# Mutating a minibinder against an Apea-like HEPN domain

The target surface covered here is mostly helical, with a hydrophobic stretch bordered by charged and polar side chains. It belongs to an Apea-like HEPN domain-containing protein from an unclassified Limnohabitans, and the binder is an 81-residue miniprotein. All structures and effects on binding described here come from computer prediction, not from laboratory measurement.

Target sequence: MTVKTQRARRVLNDARFALEKFKENPIDVDFRHLVVLCCVLIRTVGDALKKENEEDKINLKKQNDYYKKVISSDNLYTNFIKSSRDSIIHEYIARIEWESNTDLEKNHSMEYLMKEGIFKGNDFRELVGQSIEFWEKHLTLIENI

Starting binder: SEAEKKVNQLKEAFMNGEGDKAYDLFLDLAQNNFQEFFEYLGSMSSEFLDALLLFLLARAYSDDDDDDDFNFDFDKFFKKR

Structure prediction before any mutation:
């Protein structure tokens, strides 16, 4: 009996899709909205994993144990995937104010650099890409235990 | 369409302050109807998207480790900042 990862992988595919739209400067949604959407999707992968296994006590225990011992101690998970909320909100508000005070098009690229924590100065889009690789790795490992 | 129906249910739950229901609908859309959901985002106003996406961000961070009673009150949250 193996931990099910199909729902989590669908959410991860959505994050990959949103990141690609983020790089393409899409005309249908604003750049700042893509930033938050990517963050929400990456954060949500773990919730999808939990919900898919919640009716199977053995799988739920395996998933929870792996999460506690491996995932929740990971630096990228702890300091970006799980806890970037305040930094993202601060940059989001600044972007709204900047857009209100300038003639630049709403799809104009905005650098989202982490302002605090151990990833300070890192590009948000690169961290999203690393988070996708993080989840791909751990979803593969967890389904083999 | 099924996706449009779920998007309307999500918007209704969000406007009614039904946070758990709204997040569960988002999770279902992300698992089953994401491309259609993404297209519907493009039809929403920027102000509504601002409120909706920040709400979903706040709910995503109220996880199973939660010592964090983050209550989503958009006006109150920004005033405290």
């Amino acid at each position: 009996m193996t931990v099910k990862t199909q729902r989590a992988r669908r959410v991860l595919n959505d994050a990959r899709f949103a990141l690609e739209k983020f790089k393409e400067n899409p005309i249908d949604v604003d750049f700042r909205h893509l930033v938050v959407l990517c963050c929400v999707l990456i954060r949500t992968v773990g919730d999808a994993l939990k919900k898919e296994n919640e009716e199977d006590k053995i799988n739920l225990k395996k998933q929870n144990d792996y999460y506690k011992k491996v995932i929740s101690s990971d630096n990228l998970y702890t300091n970006f995937i799980k806890s970037s909320r305040d930094s993202i909100i601060h940059e989001y508000i600044a972007r709204i104010e900047w857009e209100s005070n300038t003639d630049l098009e709403k799809n104009h690229s905005m650098e989202y650099l982490m302002k605090e924590g151990i990833f300070k100065g890192n590009d948000f889009r690169e961290l999203v890409g690393q988070s996708i690789e993080f989840w791909e790795k751990h979803l593969t490992l967890i389904e083999n235990i | 369409s099924e996706a449009e129906k779920k998007v309307n249910q999500l918007k209704e739950a969000f406007m009614n302050g039904e946070g758990d229901k709204a997040y569960d609908l988002f999770l279902d859309l992300a698992q089953n109807n994401f491309q259609e959901f993404f297209e519907y985002l493009g039809s929403m106003s920027s102000e509504f998207l601002d409120a909706l996406l920040l709400f979903l961000l706040a709910r995503a961070y109220s996880d199973d480790d939660d010592d964090d009673d983050f209550n989503f009150d958009f006006d109150k949250f920004f005033k405290k900042r």

The binder's second helix lies against target Val40, Thr44 and Lys51, its third against Phe17 and Leu37, and its fourth against His33, Val36 and Ile89. Each variant mutates the working design, the best binder so far, and is compared with it.

## 1. Phe34His and Leu53Trp

With Phe34His and Leu53Trp, the modelled interaction gets much weaker, and no reliable pose emerges. Binder Phe34, in the third helix, rests against target Asp14, Phe17, Leu37 and Leu41, while Leu53, in the fourth, meets target His33 and Val36. Histidine may be too polar for the first site or tryptophan too bulky for the second.

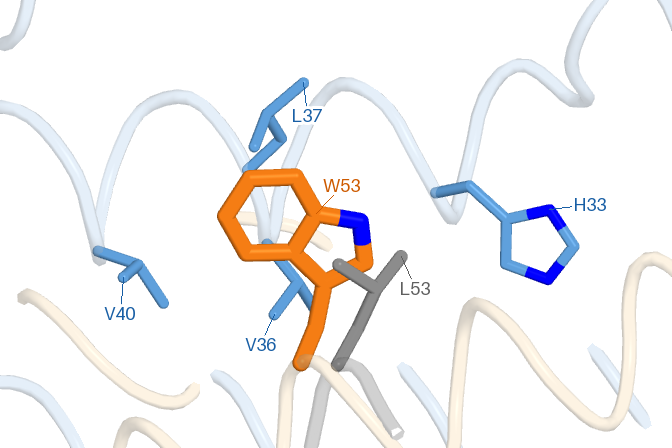
Leu53Trp (old side chain gray, new orange) is laid onto the earlier pose beside target His33, Val36, Leu37 and Val40 (blue). The close-ups each come from a single predicted structure, whose polar contacts are dashed; the description keeps to bonds found in a majority of the models.

## 2. Leu53Glu and Asp64Phe

The Leu53Glu and Asp64Phe variant is predicted to bind far worse, and its placement is uncertain. Glutamate would bring a charge near target Val36, and phenylalanine cannot keep the salt bridge from the binder's loop residue Asp64 to target Lys50. Either could be costly.

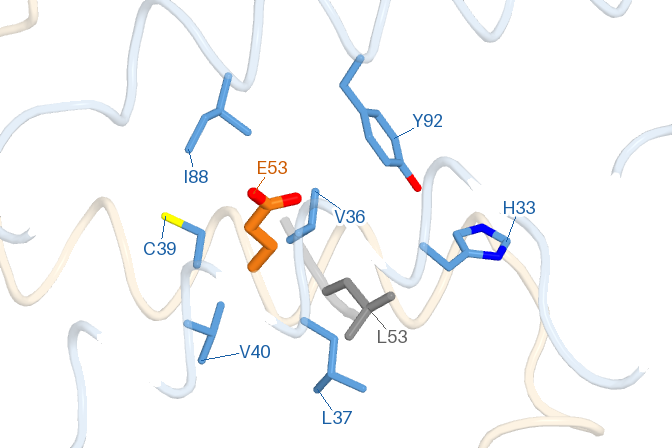
Leu53Glu is laid onto the earlier pose near target His33, Val36 and Val40.

## 3. Leu57Gln

Leu57Gln makes the modelled interface deteriorate sharply. Leucine, in the fourth helix, nestles among target Cys39, Val40, Arg85, Ile88 and Ile89. Glutamine loses Cys39 and Ile89, and hydrogen bonds to target Thr44 and Tyr92 disappear elsewhere. A polar amide probably suits this largely hydrophobic pocket poorly.

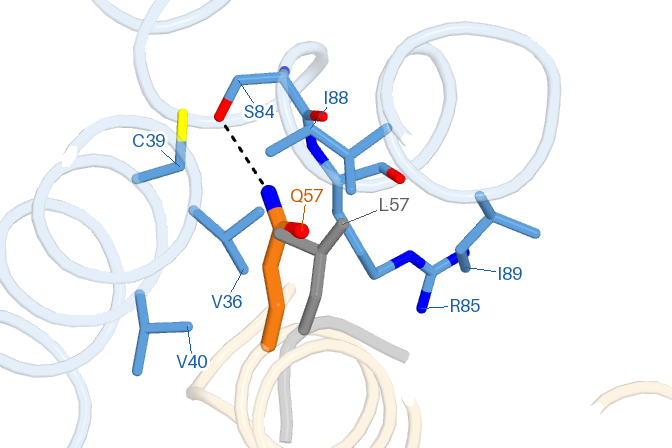
Leu57Gln is shown with target Cys39, Val40, Arg85, Ile88 and Ile89.

## 4. Phe26Ile, Leu27Gln and Leu49Phe

Combining Phe26Ile, Leu27Gln and Leu49Phe greatly weakens the modelled interaction, leaving no dependable pose. In the second helix, Phe26 covers target Val40 and Thr44, and Leu27 lies against target Ala48 and Lys51. Binder Leu49 touches target His33. With all three nonpolar side chains replaced at once, the cause cannot be singled out.

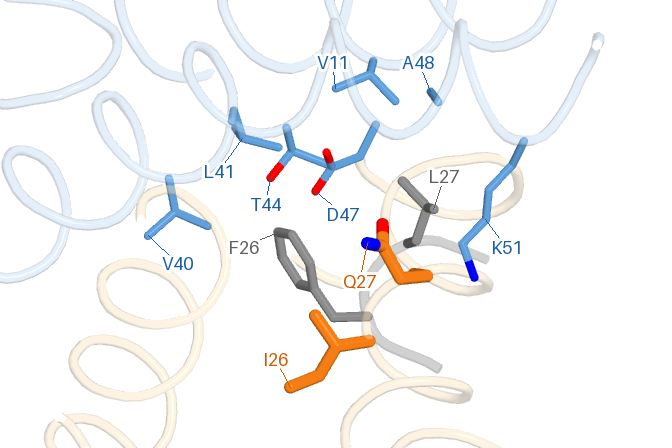
Leu27Gln and Phe26Ile are laid onto the earlier pose by target Val40, Thr44, Ala48 and Lys51.

## 5. Phe38Tyr, Asp63Ser and Arg81Gln

With Phe38Tyr, Asp63Ser and Arg81Gln, the modelled interface improves. Tyrosine keeps the third helix's contacts with target Phe17, Lys21, Leu34 and Leu37. Ser63 has no steady partner, giving up a salt bridge to target Arg43 but also removing a negative charge near target Asp47. Binder residue 81 makes no lasting contact in either form. Relief of repulsion may help, though no mutation is tested alone. All three enter the working design.

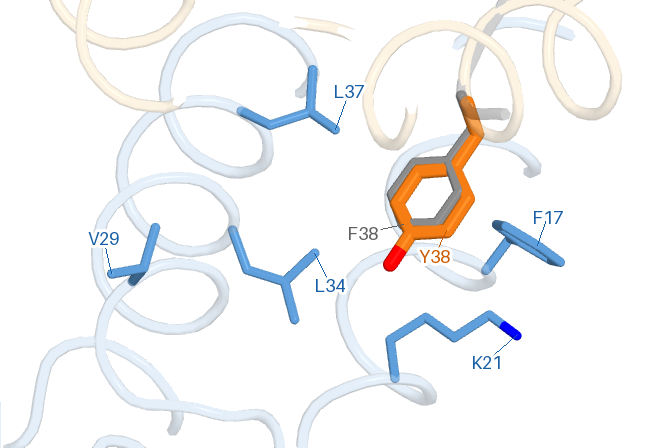
Phe38Tyr appears with target Phe17, Lys21, Leu34 and Leu37.

## 6. Leu49Gln and Asp50Glu

Leu49Gln with Asp50Glu is predicted to bind worse. In the fourth helix, Gln49 adds a hydrogen bond to target His33, and elsewhere binder Ser63 gains one to target Asp47. The longer Glu50 still touches target Tyr92, but loses aspartate's salt bridge to target Arg32 and its hydrogen bonds to His33 and Tyr92. New hydrogen bonds evidently do not guarantee a net gain.

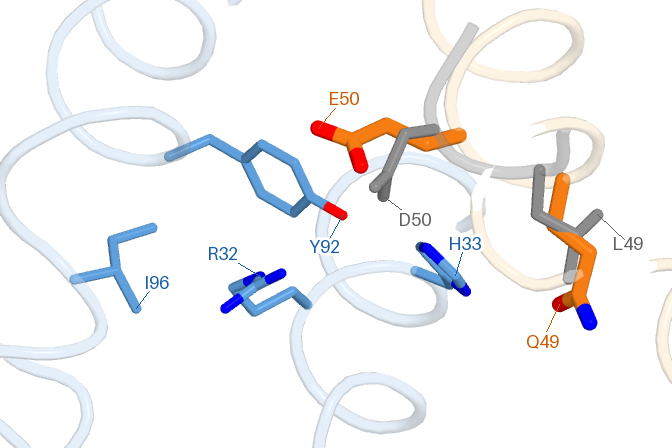
Asp50Glu and Leu49Gln are shown near target Arg32, His33 and Tyr92.

## 7. Leu54His

The modelled interaction gets stronger with Leu54His, which is carried forward. Leucine in the fourth helix leans on target Tyr92, whereas histidine only grazes target Val36. Binder Asp50 also loses its links to target Arg32 and Tyr92, so the contacts do not explain the gain. They do caution against blaming those same lost links for the previous variant's result.

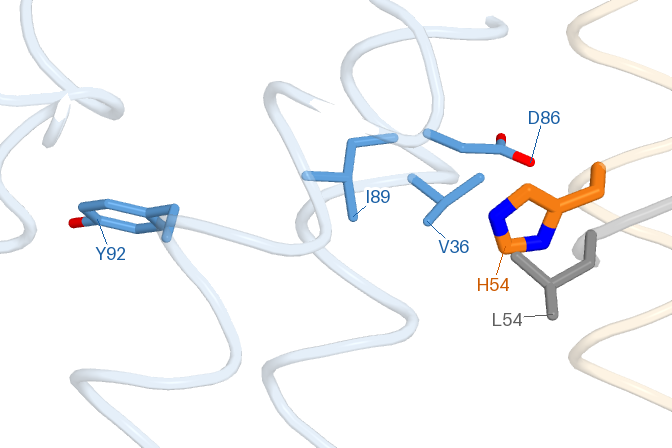
Leu54His is drawn with target Val36, Ile89 and Tyr92.

## 8. Gln31Val and Tyr61Asp

Gln31Val and Tyr61Asp together are predicted to bind better, and both join the working design. Val31, in the second helix, keeps the contact with target Arg7. In the loop, Tyr61 lies against target Gly46, Asp47 and Tyr67. Asp61 instead meets target Arg43, hydrogen-bonds to target Tyr67 and Tyr77, and forms a backbone hydrogen bond with Asp47. Binder Leu27 also gains contact with target Ala48. The polar network may outweigh repulsion from Asp47, but the credit belongs to the pair.

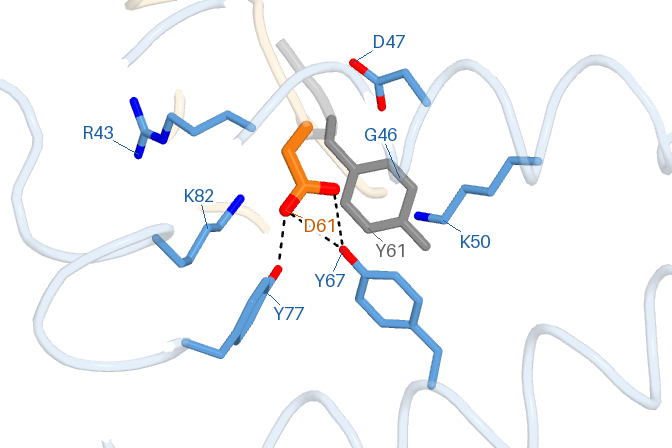
Tyr61Asp is shown among target Arg43, Asp47, Tyr67 and Tyr77.

## 9. Leu41Ile

Leu41Ile leaves predicted binding about the same and is not kept. Leucine, in the third helix, only brushes target Val29 and Leu37, and isoleucine brushes Leu37 alone. Binder Leu57 loses contact with target Arg85 at little apparent cost. So marginal a position plausibly accepts either isomer.

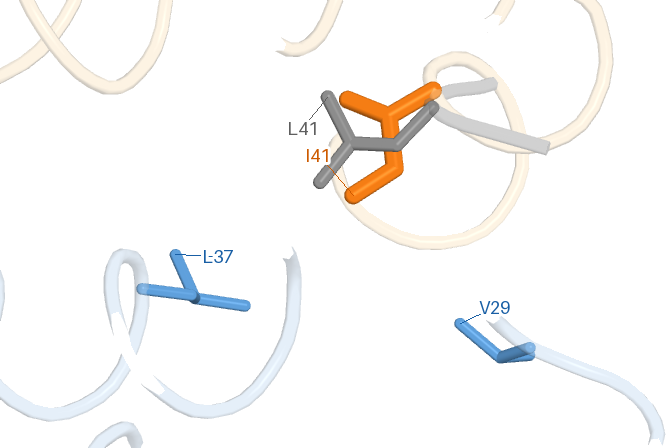
Leu41Ile sits beside target Val29 and Leu37.

## 10. Leu27Lys, Val31Ile and Asp68Tyr

Under Leu27Lys, Val31Ile and Asp68Tyr, the modelled interface deteriorates badly and the pose becomes uncertain. Binder Val31 touches target Arg7, while loop residue Asp68 has no steady partner. Lysine at 27 is a plausible culprit, since it would replace a nonpolar contact with a positive charge beside target Lys51.

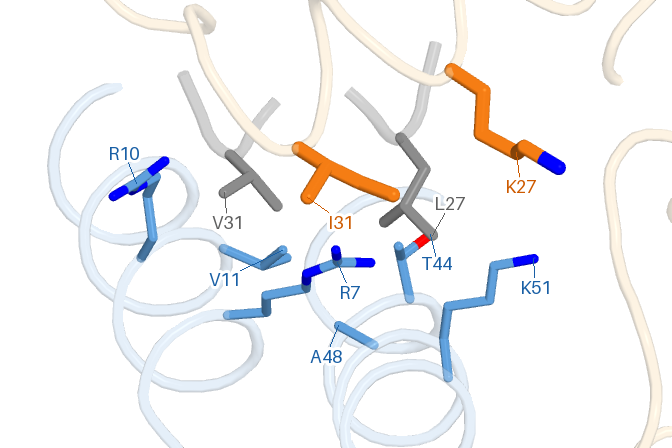
Val31Ile and Leu27Lys are shown with target Arg7, Ala48 and Lys51.

## 11. Asp24Gly, Leu27Glu and Phe34Val

Asp24Gly, Leu27Glu and Phe34Val give a variant predicted to bind far worse, with no trustworthy placement. Glycine removes the salt bridge to target Lys51 and may loosen the second helix, and valine offers target Phe17 and Leu41 much less surface. Glutamate could in principle pair with Lys51, but like glutamine and lysine before it, it sacrifices a hydrophobic side chain beside target Ala48.

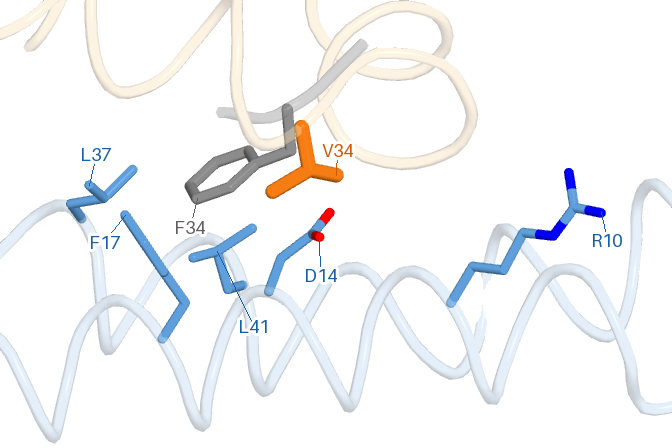
Phe34Val is laid onto the earlier pose near target Asp14, Phe17 and Leu41.

## 12. Tyr38Trp

With Tyr38Trp, the modelled interaction is essentially unchanged, so tyrosine stays. Tryptophan retains target Phe17, Lys21, Leu34 and Leu37 but drops the contact tyrosine now makes with Val29. This site seems to accept different aromatic rings without rewarding extra size.

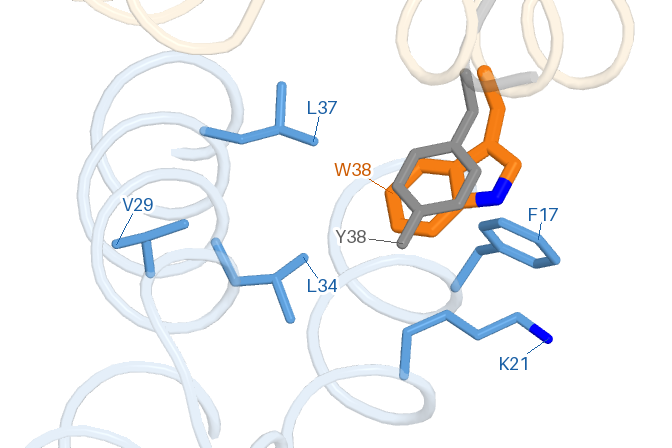
Tyr38Trp is drawn with target Phe17, Lys21, Val29, Leu34 and Leu37.

## 13. Phe26Arg

Phe26Arg makes the modelled interaction far weaker, and the binder can no longer be placed reliably. A flexible, charged side chain is probably a poor substitute for the ring covering target Val40 and Thr44, especially with target Arg43 nearby.

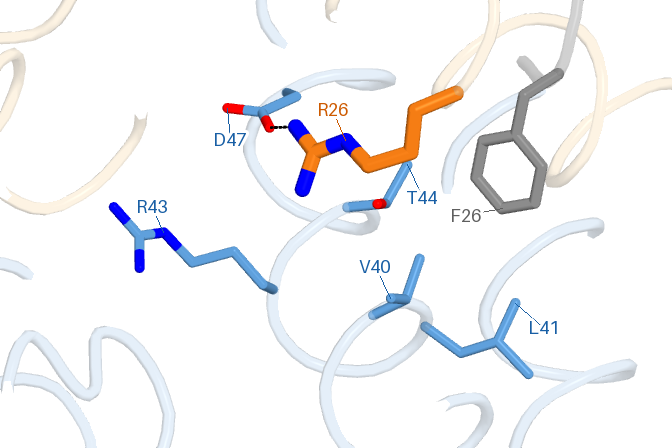
Phe26Arg appears by target Val40, Arg43 and Thr44.

## 14. Phe34Met, Leu53Ile and Leu56Ser

The combination of Phe34Met, Leu53Ile and Leu56Ser is predicted to bind much worse, without a dependable pose. Methionine removes the ring beside target Phe17, isoleucine reshapes the contact with target His33, Val36 and Leu37, and serine withdraws nonpolar surface from target Val40. The first two remain hydrophobic, so shape may matter, though serine alone could be responsible.

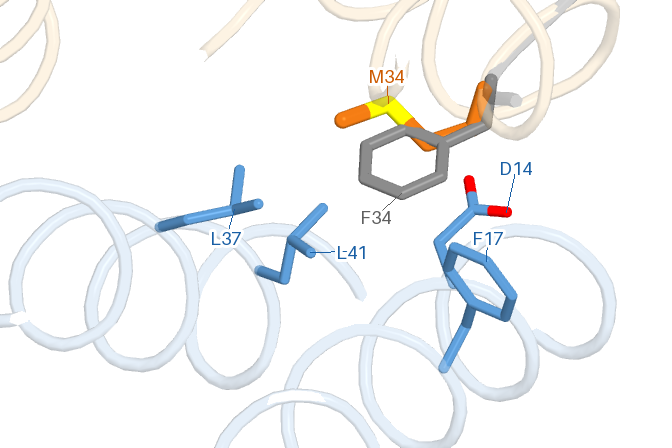
Phe34Met is shown with target Asp14, Phe17, Leu37 and Leu41.

## 15. Val31Ile

Val31Ile alone makes little difference to the modelled interface and is not adopted. Both side chains lie against target Arg7. This suggests that the loss in variant 10 owes more to Leu27Lys, Asp68Tyr or both.

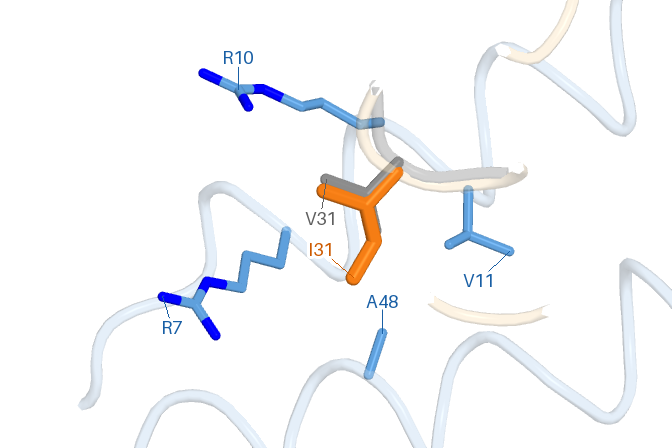
Val31Ile is drawn near target Arg7, Arg10 and Val11.

## 16. Phe26Leu

With Phe26Leu, the modelled interface deteriorates markedly. Leucine is hydrophobic but hardly reaches target Val40 and Thr44, which phenylalanine covers well. Taken with the arginine result, this suggests that the site needs the ring's size and shape as well as its nonpolar character.

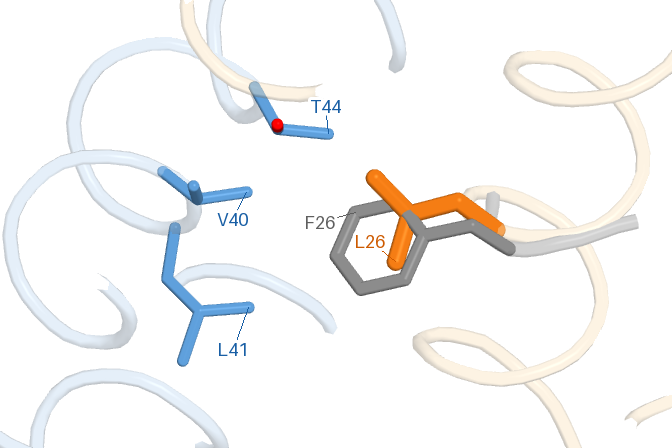
Phe26Leu is shown beside target Val40, Leu41 and Thr44.

## What this target wants

The best design is variant 8, which carries Gln31Val, Phe38Tyr, Leu54His, Tyr61Asp, Asp63Ser and Arg81Gln. It has a confidently modelled interface and is predicted to bind far better than the starting binder.

Final binder: SEAEKKVNQLKEAFMNGEGDKAYDLFLDLAVNNFQEFYEYLGSMSSEFLDALLHFLLARADSSDDDDDDFNFDFDKFFKKQ

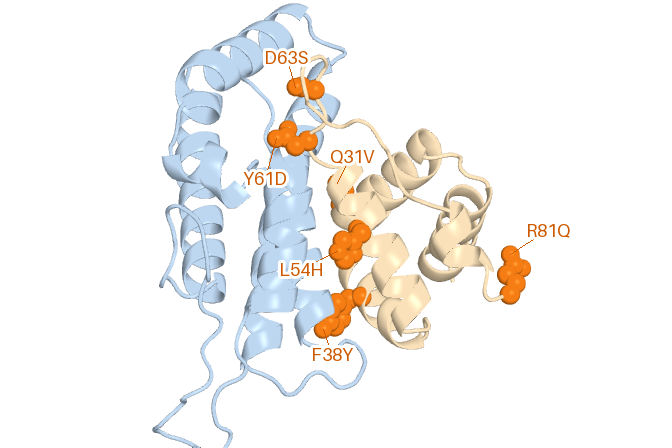
The final complex shows the target in pale blue and the binder in pale orange, with side chains that differ from the start as orange spheres.

The predictions favor a closely fitted hydrophobic core. Single mutations make the clearest case for binder Phe26 over target Val40 and Thr44, and for Leu57 among target Cys39, Val40 and Ile89. Binder Leu27, Phe34, Leu53 and Leu56 also look worth keeping, although they are only changed in combinations. Position 38 accommodates an aromatic ring, and positions 31 and 41 tolerate conservative nonpolar swaps.

Around that core, the favored design uses polar side chains. Binder Tyr23 hydrogen-bonds to target Thr44 and Asp47, Asp24 pairs with target Lys51, Asn32 bonds to target Arg10, and Asp61 reaches target Tyr67 and Tyr77. Histidine, which touches target Ile89 in the final model, is preferred to leucine at binder position 54. The predictions argue against shrinking the core side chains or replacing them with polar or charged ones.